# Designing a minibinder for UvrY

The target is UvrY, a two-component system response regulator from Gammaproteobacteria.

Target sequence: MIQILIIDDQALVRTGLRHILDQSNEVTTVTEASSGEAALKRCRKLCPDVILLSVNLPGLTGFEITRKLKISHPKAKIIVLAVHAKPPYPTRLMDAGASGYLTRDCEAEELLLAIKMVAGGQRYIGAEAAKQLALSMLSGSRNRSPFDDLSAREMEVMLKITDGRRIPDIASLMCLSPKTVSTYKYRILGKLGARSEVELVRMAMRYGLVEGT

Starting binder: MSKEIEKLLKEGKEILKKLKDDEKAEEKDIKEFQKELLKKLLKAAKKNGISGAEAINILINFIYEN

Modelled complex:
């Protein structure tokens, strides 16, 4: 019997997920939180087996929430429900502590399978994300995304830069010093071969990692 | 899990252990190993009626367990 916490800021999404979970005989309890901060607070009193972490924007809160939840509740298994399946997001979220990665448009049956496998100690990548990962791995160096070399922490910083945040704001949001954030920025630019934040943003848009429209 | 896939994973563990023990091994060597293991898993999966998605999930679990 599996206890689930749903984390999503949209009530319609949480209601839809609850209806899917009600179809399972293995799910006994479903609780909800409307934000990552609320979820962290509730997890102090709850012991969920599986956490469904649904986020509006990739990497803005998903990496930090995942990391914090794994520190505070290391036995809880996290499945990320994301808007897209583009590498390297699935593996970087797993590096941050996630056990599963699905796109929000996955079938109900796949979500239920993922919950069962993850609760049993396995990792699960949804079919669309698995397909894109395989294509990325097999395509060879000339078709590789330069973003494939970014770590989870570098992805978090990169996403905040592309969102237009300044180094002091990023430092405050991530509980890091501005010097540390600046170090991440230069490392990201170096790995991407980008000479500026403007070039970084253009590259991220070209590779489909930033779709703010 | 098929015996062919179990054999591939056992052999893969041994290869990966040797790579990790080799002080000259680089990140690119591990990534090339993972790519070759993926190719073998996909071929074995097709022969055994296992989907490509399942084969990729087998690889993912291998990577994060080793």
């Amino acid at each position: 019997m599996i206890q689930i916490l749903i984390i999503d800021d949209q009530a319609l999404v949480r209601t839809g997920l609850r209806h899917i979970l009600d179809q399972s005989n293995e799910v006994t309890t479903v609780t909800e939180a409307s934000s990552g901060e609320a979820a962290l607070k509730r997890c102090r009193k709850l012991c969920p087996d599986v956490i469904l972490l649904s986020v509006n924007l990739p990497g803005l809160t998903g990496f930090e929430i995942t990391r914090k939840l794994k520190i505070s509740h290391p036995k809880a298994k996290i499945i990320v429900l994301a808007v897209h399946a583009k590498p390297p997001y699935p593996t970087r979220l797993m590096d941050a502590g996630a056990s599963g990665y699905l796109t929000r448009d996955c079938e109900a049956e796949e979500l239920l399978l993922a919950i069962k496998m993850v609760a049993g100690g396995q990792r699960y990548i949804g079919a669309e994300a698995a397909k894109q990962l395989a294509l990325s791995m097999l395509s060879g160096s000339r078709n590789r995304s330069p973003f494939d070399d970014l770590s989870a922490r570098e992805m978090e910083v990169m996403l905040k830069i592309t969102d237009g945040r300044r180094i002091p704001d990023i430092a405050s949001l991530m509980c890091l010093s501005p010097k540390t954030v600046s170090t991440y920025k230069y490392r990201i630019l170096g790995k991407l071969g980008a000479r500026s934040e403007v070039e970084l943003v253009r590259m991220a848009m070209r590779y489909g990692l930033v779709e703010g429209t | 899990m098929s015996k062919e896939i179990e054999k591939l994973l056992k052999e893969g563990k041994e290869i990966l252990k040797k790579l990790k023990d080799d002080e000259k091994a680089e990140e690119k060597d591990i990534k090339e190993f993972q790519k070759e293991l993926l190719k073998k898993l996909l071929k074995a999966a097709k022969k055994n009626g296992i989907s490509g998605a399942e084969a990729i999930n087998i690889l993912i679990n291998f990577i994060y367990e080793n």

All structures and binding outcomes here are computational predictions, and none has been measured.

## Mutant 1

The starting binder receives K31->R, L42->A, I56->L and N57->K. K31 has no stable contact, L42 grazes target L138, and I56 rests on target A130 and A134. N57 lies against target Y124 and I125, hydrogen-bonding to the latter's backbone.

The combination is predicted to be severely damaging, and no reliable pose emerges. Lysine may be too long to reproduce asparagine's backbone bond.

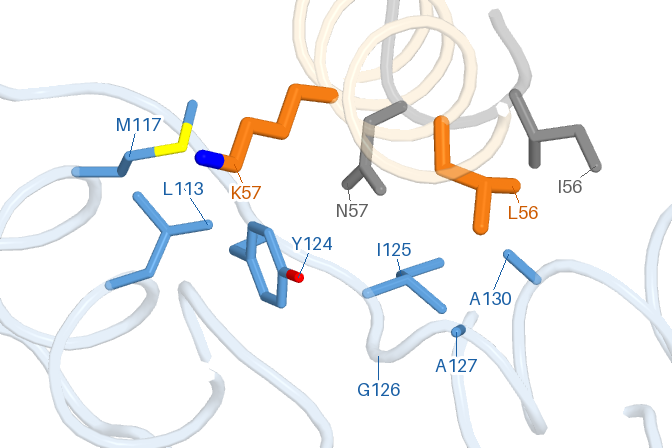
I56->L and N57->K overlaid on the earlier pose near target Y124, I125 and A130, with old side chains gray, new ones orange and target residues blue. In every panel, a dashed line is a polar contact in that particular model; the text counts only contacts that most of the models share.

## Mutant 2

L38->K changes a helix 2 residue touching target A134, M137 and L138, while I56->V and N57->Y revisit the helix 3 contacts with target A130 and I125.

Heavy damage is predicted, with no clear placement for the binder. Likely costs are a charge on a nonpolar patch and a bulky ring replacing a small amide.

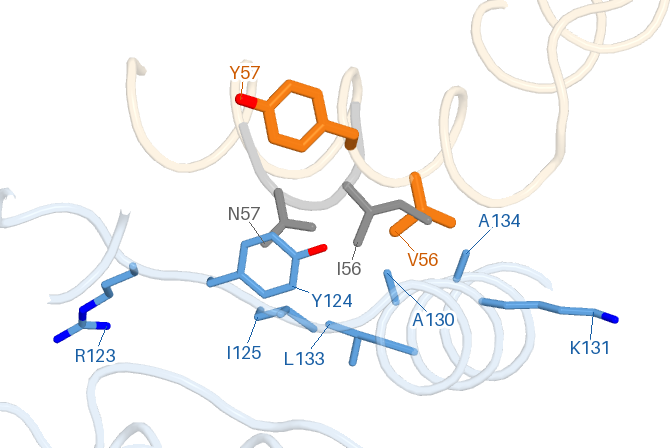
N57->Y and I56->V beside target Y124, I125, A130 and A134.

## Mutant 3

Next come K31->E, Q34->R, L38->I and I60->S. K31 is free, Q34 brushes target M137, L38 leans on the same target helix, and I60 sits against target I125 and L133.

These are predicted to be very damaging. No dependable complex is modelled, possibly because small, polar serine leaves the hydrophobic surface under I60 uncovered.

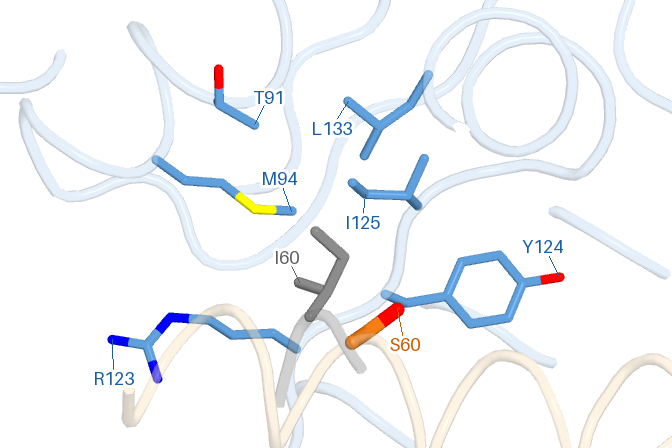
I60->S superimposed on the earlier pose, near target I125 and L133.

## Mutant 4

This mutant combines K35->R, I56->Y, I63->V and E65->D. Beforehand, K35 touches target L138, I56 covers target A130 and A134, I63 has no lasting partner, and E65 skims target Q122.

The set is predicted to be advantageous and becomes the working design. R35 adds target G140, Y56 adds target K131, V63 meets target M137, and D65 forms a salt bridge with target R123. Binder L59 and I60 gain contacts while L38 and N57 lose some. The broader ring and the charge pair plausibly help, though neither is tested alone.

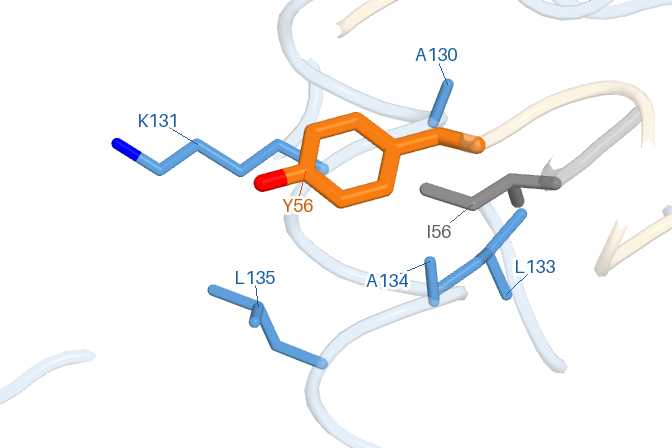
I56->Y with target A130, K131 and A134.

## Mutant 5

R35->E, N57->D and N61->D all introduce acids. R35 touches target L138 and G140, while N57 and N61 hydrogen-bond to the target backbone at I125 and R123, respectively.

The prediction is strongly damaging, with the pose unresolved. Unlike asparagine, charged aspartate cannot donate a side-chain hydrogen bond, which may break those backbone links.

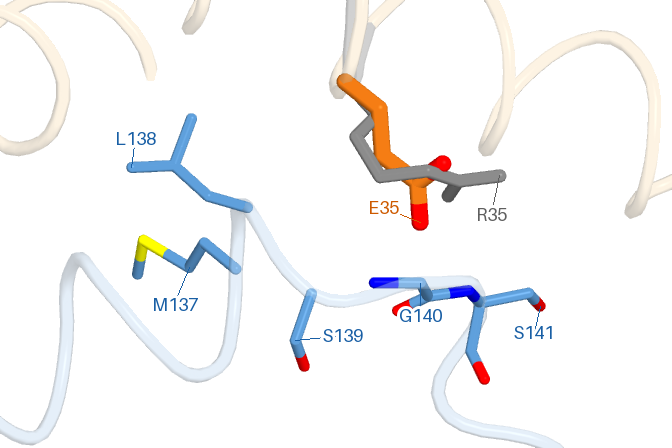
R35->E placed on the earlier pose, near target L138 and G140.

## Mutant 6

Here the mutations are K31->E, K39->R and N61->Q. K31 lacks a steady partner, K39 rests on target L138, and N61 bonds to the backbone of target R123.

They are predicted to be tolerated, with essentially no change, and are not kept. Q61 preserves the backbone bond, R39 bonds to the backbone of target L138, and E31 just reaches target N143. A longer amide apparently serves at position 61.

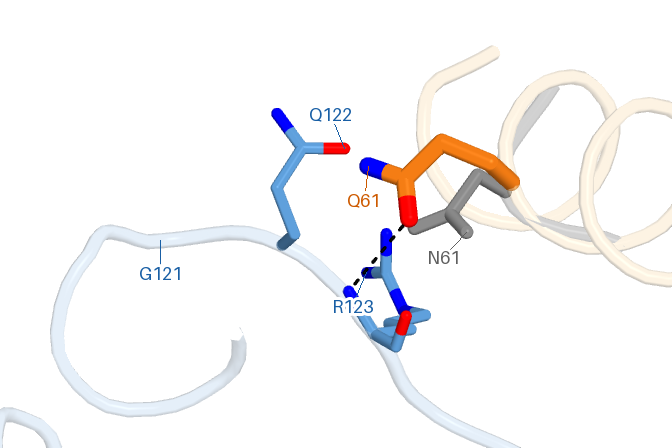
N61->Q next to target Q122 and R123.

## Mutant 7

L38->F, Y56->W and N61->M replace residues that contact, in turn, target M137, the target's A130/K131/A134 patch, and target R123.

This trio is predicted to be highly damaging and yields no trustworthy pose. Methionine lacks the hydrogen-bonding amide, and the larger rings may crowd the interface.

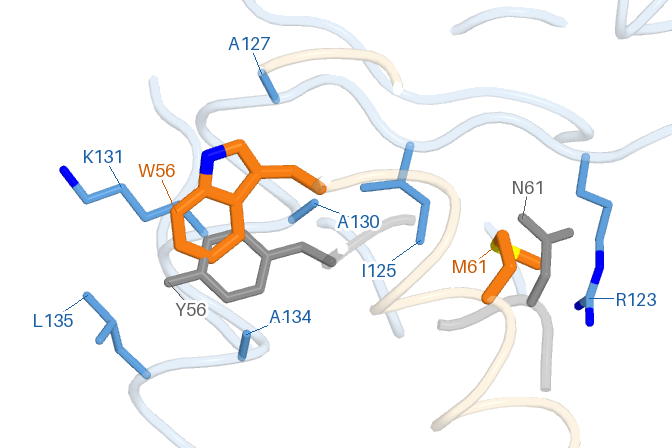
Y56->W and N61->M with target R123, A130, K131 and A134.

## Mutant 8

Y56->G, Y64->G and D65->E alter helix 3. Y56 covers the target's A130 patch, and D65 pairs with target R123. Y64 touches target M94, R123 and M137 and hydrogen-bonds to target D95.

Predicted damage is severe, and the binder's position is uncertain. The glycines remove both aromatic surfaces and probably loosen the helix.

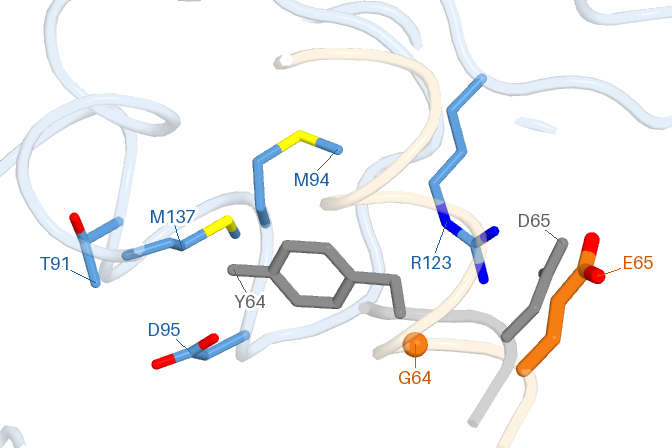
Y64->G and D65->E overlaid on the earlier pose, near target M94, D95 and R123.

## Mutant 9

R35->L, A53->G, N57->S and Y64->F affect contacts with target L138, A127, I125 and D95, respectively.

Together they are predicted to be very damaging, leaving no convincing complex. Lost hydrogen bonds could contribute, since phenylalanine lacks tyrosine's hydroxyl and serine has less reach than asparagine.

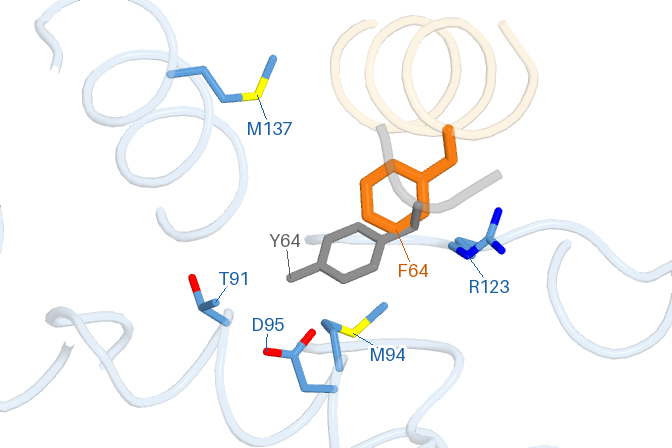
Y64->F among target M94, D95, R123 and M137.

## Mutant 10

K31->R accompanies I60->D and N61->A. K31 is unengaged, I60 nestles among target I125, A130, L133 and M137, and N61 holds the backbone of target R123.

The modelled effect is deeply damaging, with no settled pose. Burying aspartate among nonpolar residues is probably costly, and alanine cannot replace the amide's bond.

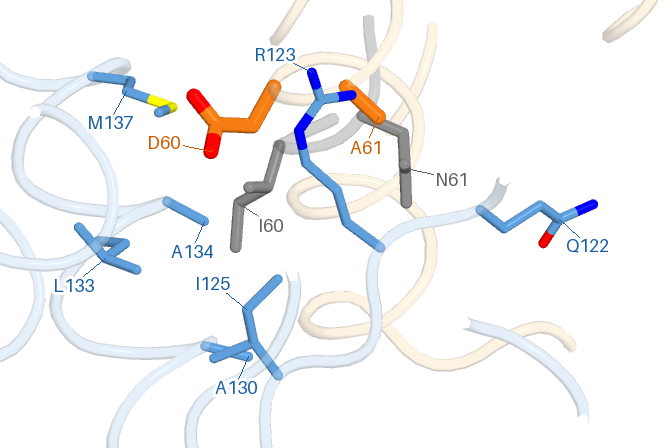
I60->D and N61->A set on the earlier pose, beside target R123, I125 and L133.

## Mutant 11

Y56->A, N57->D and I60->M change the middle of helix 3, which faces the target's A130 patch, I125 backbone and L133.

This mutant is predicted to be severely damaging and cannot be placed reliably. Losing both the ring and the amide is a plausible cause, while methionine's share is unclear.

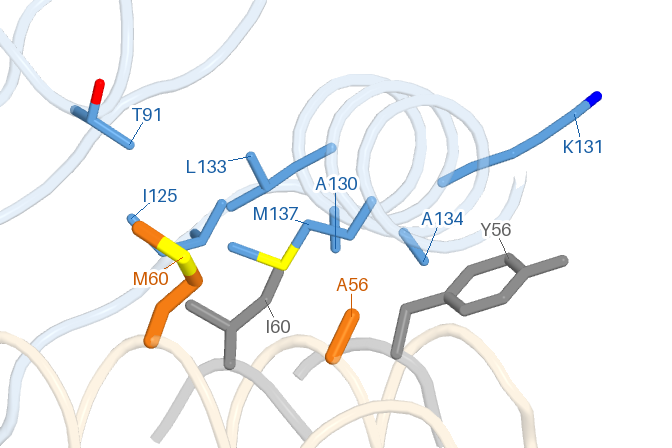
I60->M and Y56->A near target I125, A130, L133 and A134.

## Mutant 12

L59->F enlarges a helix 3 residue that touches target L138.

The mutation is predicted to be advantageous and joins the working design. F59 keeps target L138 and adds A134, suggesting that the ring fills space leucine left open. Binder K31 and R35 gain hydrogen bonds to the target backbone at M137 and L138, although binder L38 slips off target M137 and Y64 sits less closely against target D95.

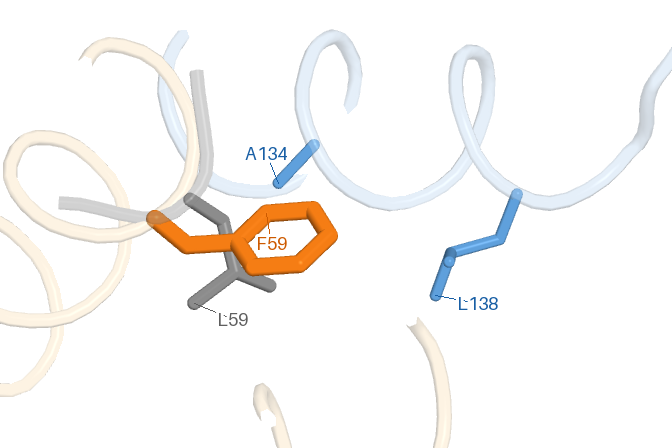
L59->F with target A134 and L138.

## Mutant 13

S2->K and K24->E change loop residues without stable target contacts. They come with Y56->A, at the target's A130 patch, and D65->K, at the salt bridge to target R123.

The result is predicted to be strongly damaging, with no credible pose. Alanine covers less surface, and lysine would be expected to repel the target arginine.

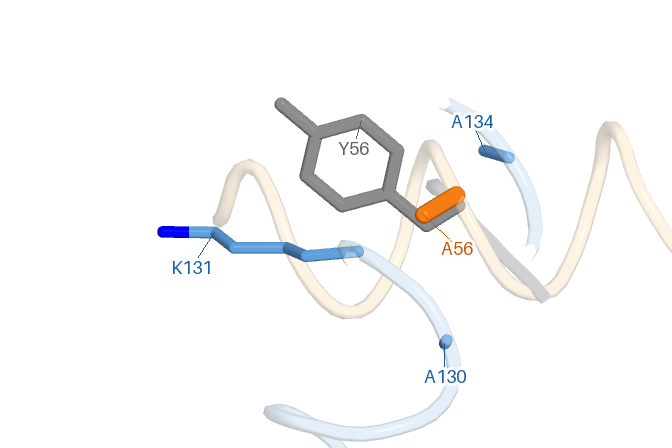
Y56->A opposite target A130, K131 and A134.

## Mutant 14

Q34->Y, E54->K, Y56->A and D65->E arrive together. Q34 grazes target M137 and L138, E54 has no regular partner, Y56 covers the target's A130 patch, and D65 pairs with target R123.

Major damage is predicted, and the pose is undetermined. Position 65 keeps its charge here, so the missing Y56 ring is a reasonable suspect.

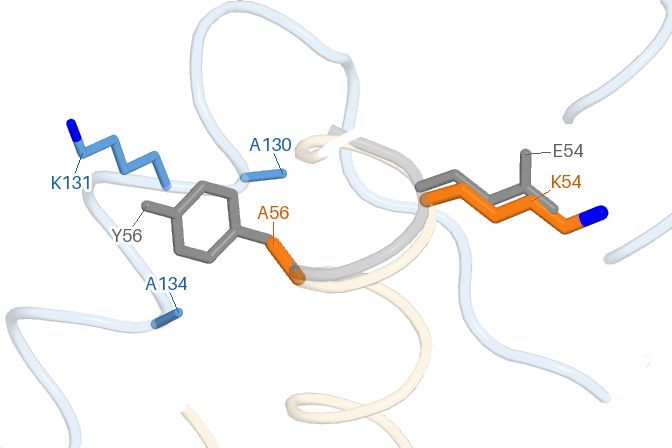
Y56->A and E54->K with target A130, K131 and A134.

## Mutant 15

R35->Y, A53->F and Y56->S replace a backbone bond to target L138, a contact with target A127, and the ring over target A130, K131 and A134.

They are predicted to be highly damaging, and no firm arrangement appears. Phenylalanine may not fit where alanine sits, while serine probably leaves a gap.

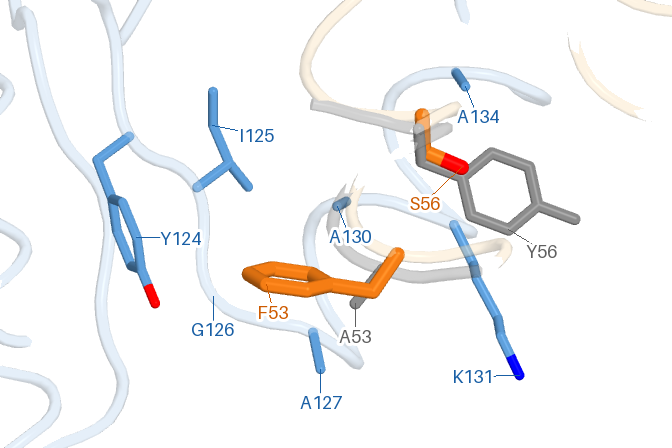
A53->F and Y56->S near target A127, A130 and A134.

## Mutant 16

This mutant carries I60->L, Y64->A and D65->E. I60 contacts target I125, A130, L133, A134 and M137, Y64 reaches target M94, D95, R123 and M137, and D65 pairs with target R123.

It is predicted to be very damaging. L60 retains only target A130 and L133, A64 hardly reaches target R123, and E65 trades the salt bridge for a hydrogen bond to target Q122. Thinner packing and the lost charge pair probably outweigh small gains nearby.

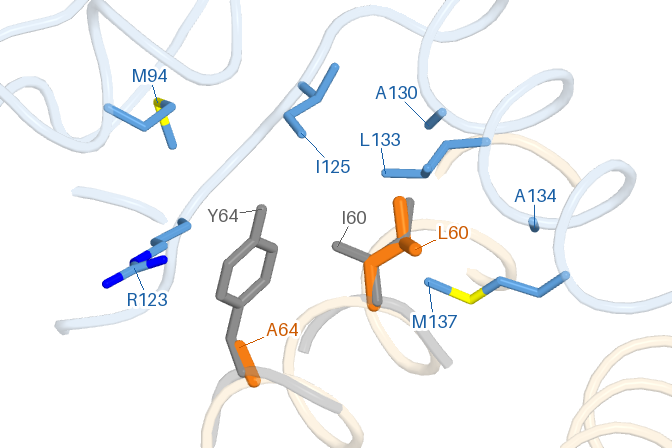
I60->L and Y64->A with target M94, R123, I125 and L133.

## Mutant 17

A53->V, I60->L and N61->M alter the residues facing target A127, the hydrophobic patch around target L133, and the backbone of target R123.

The computed outcome is severely damaging, without a reliable pose. All three replacements are nonpolar, which suggests that hydrophobicity cannot substitute for shape and hydrogen bonding.

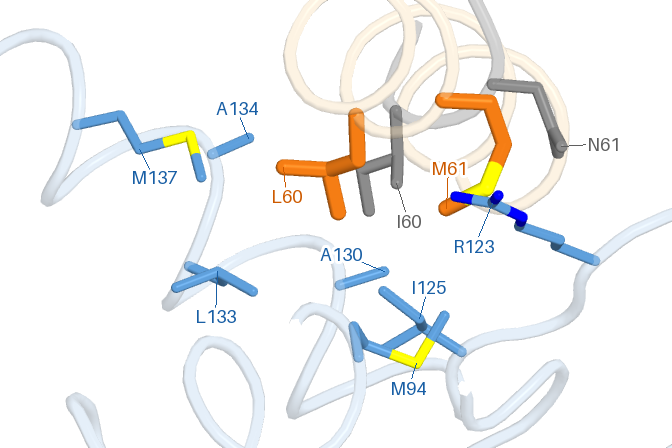
I60->L and N61->M near target R123, I125 and L133.

## Mutant 18

The mutations are K31->M, Q34->R and E54->M. K31 bonds to the backbone of target M137 and touches target L138 and G140. Q34 only brushes target M137 and L138, and E54 has no steady contact.

The set is predicted to be advantageous and is carried forward. R34 takes over the backbone bond, M31 lies along target L138, S139 and G140, and M54 reaches target M117. Binder N57 regains target Y124, and F59 adds target M137. A wider interface may explain the gain, though no mutation can be credited individually.

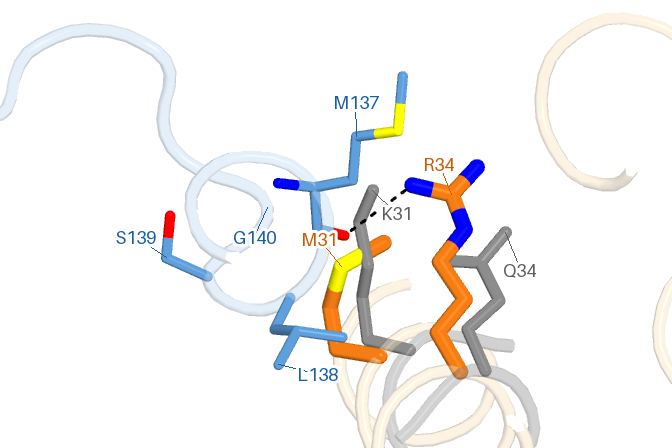
K31->M and Q34->R along target M137, L138, S139 and G140.

## The final design

Mutant 18, which inherits the mutations of mutants 4 and 12, is the best overall and is predicted to be far better than the start.

Final binder: MSKEIEKLLKEGKEILKKLKDDEKAEEKDIMEFRRELLKKLLKAAKKNGISGAMAYNIFINFVYDN

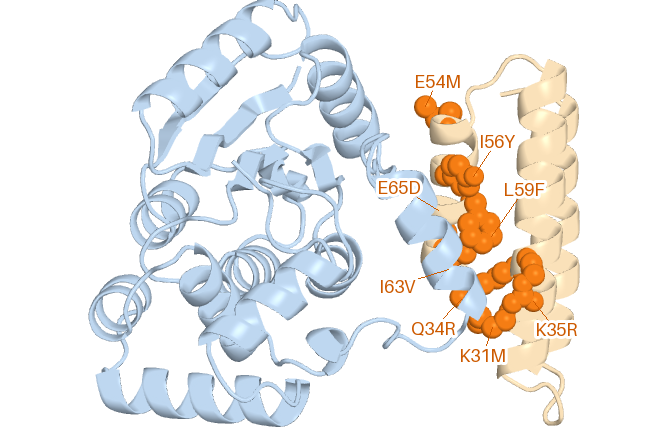
The final complex, with the target pale blue, the binder pale orange and side chains that differ from the start as orange spheres.

## What UvrY wants from a binder

The predictions favor a closely fitted hydrophobic center on binder helix 3: tyrosine at 56 over target A130, K131 and A134, phenylalanine at 59 against target A134 and L138, and isoleucine at 60 among target I125, L133 and M137. Only F59 is tested alone, so the other preferences are inferred from combinations.

Around that center, they favor amides at binder positions 57 and 61 to bond with the target backbone, a small residue at 53, and tyrosine at 64 with aspartate at 65 beside target R123. At the edges, the best model uses methionines at 31 and 54 for packing, and arginines at 34 and 35 to reach the backbone of target M137 and L138.

The predictions disfavor combinations that shrink Y56 or Y64, put polar residues at 38 or 60, remove either amide, or place a positive charge at 65. Extra bulk is no guarantee either, as tryptophan at 56 and phenylalanine at 53 both appear in mutants predicted to be highly damaging.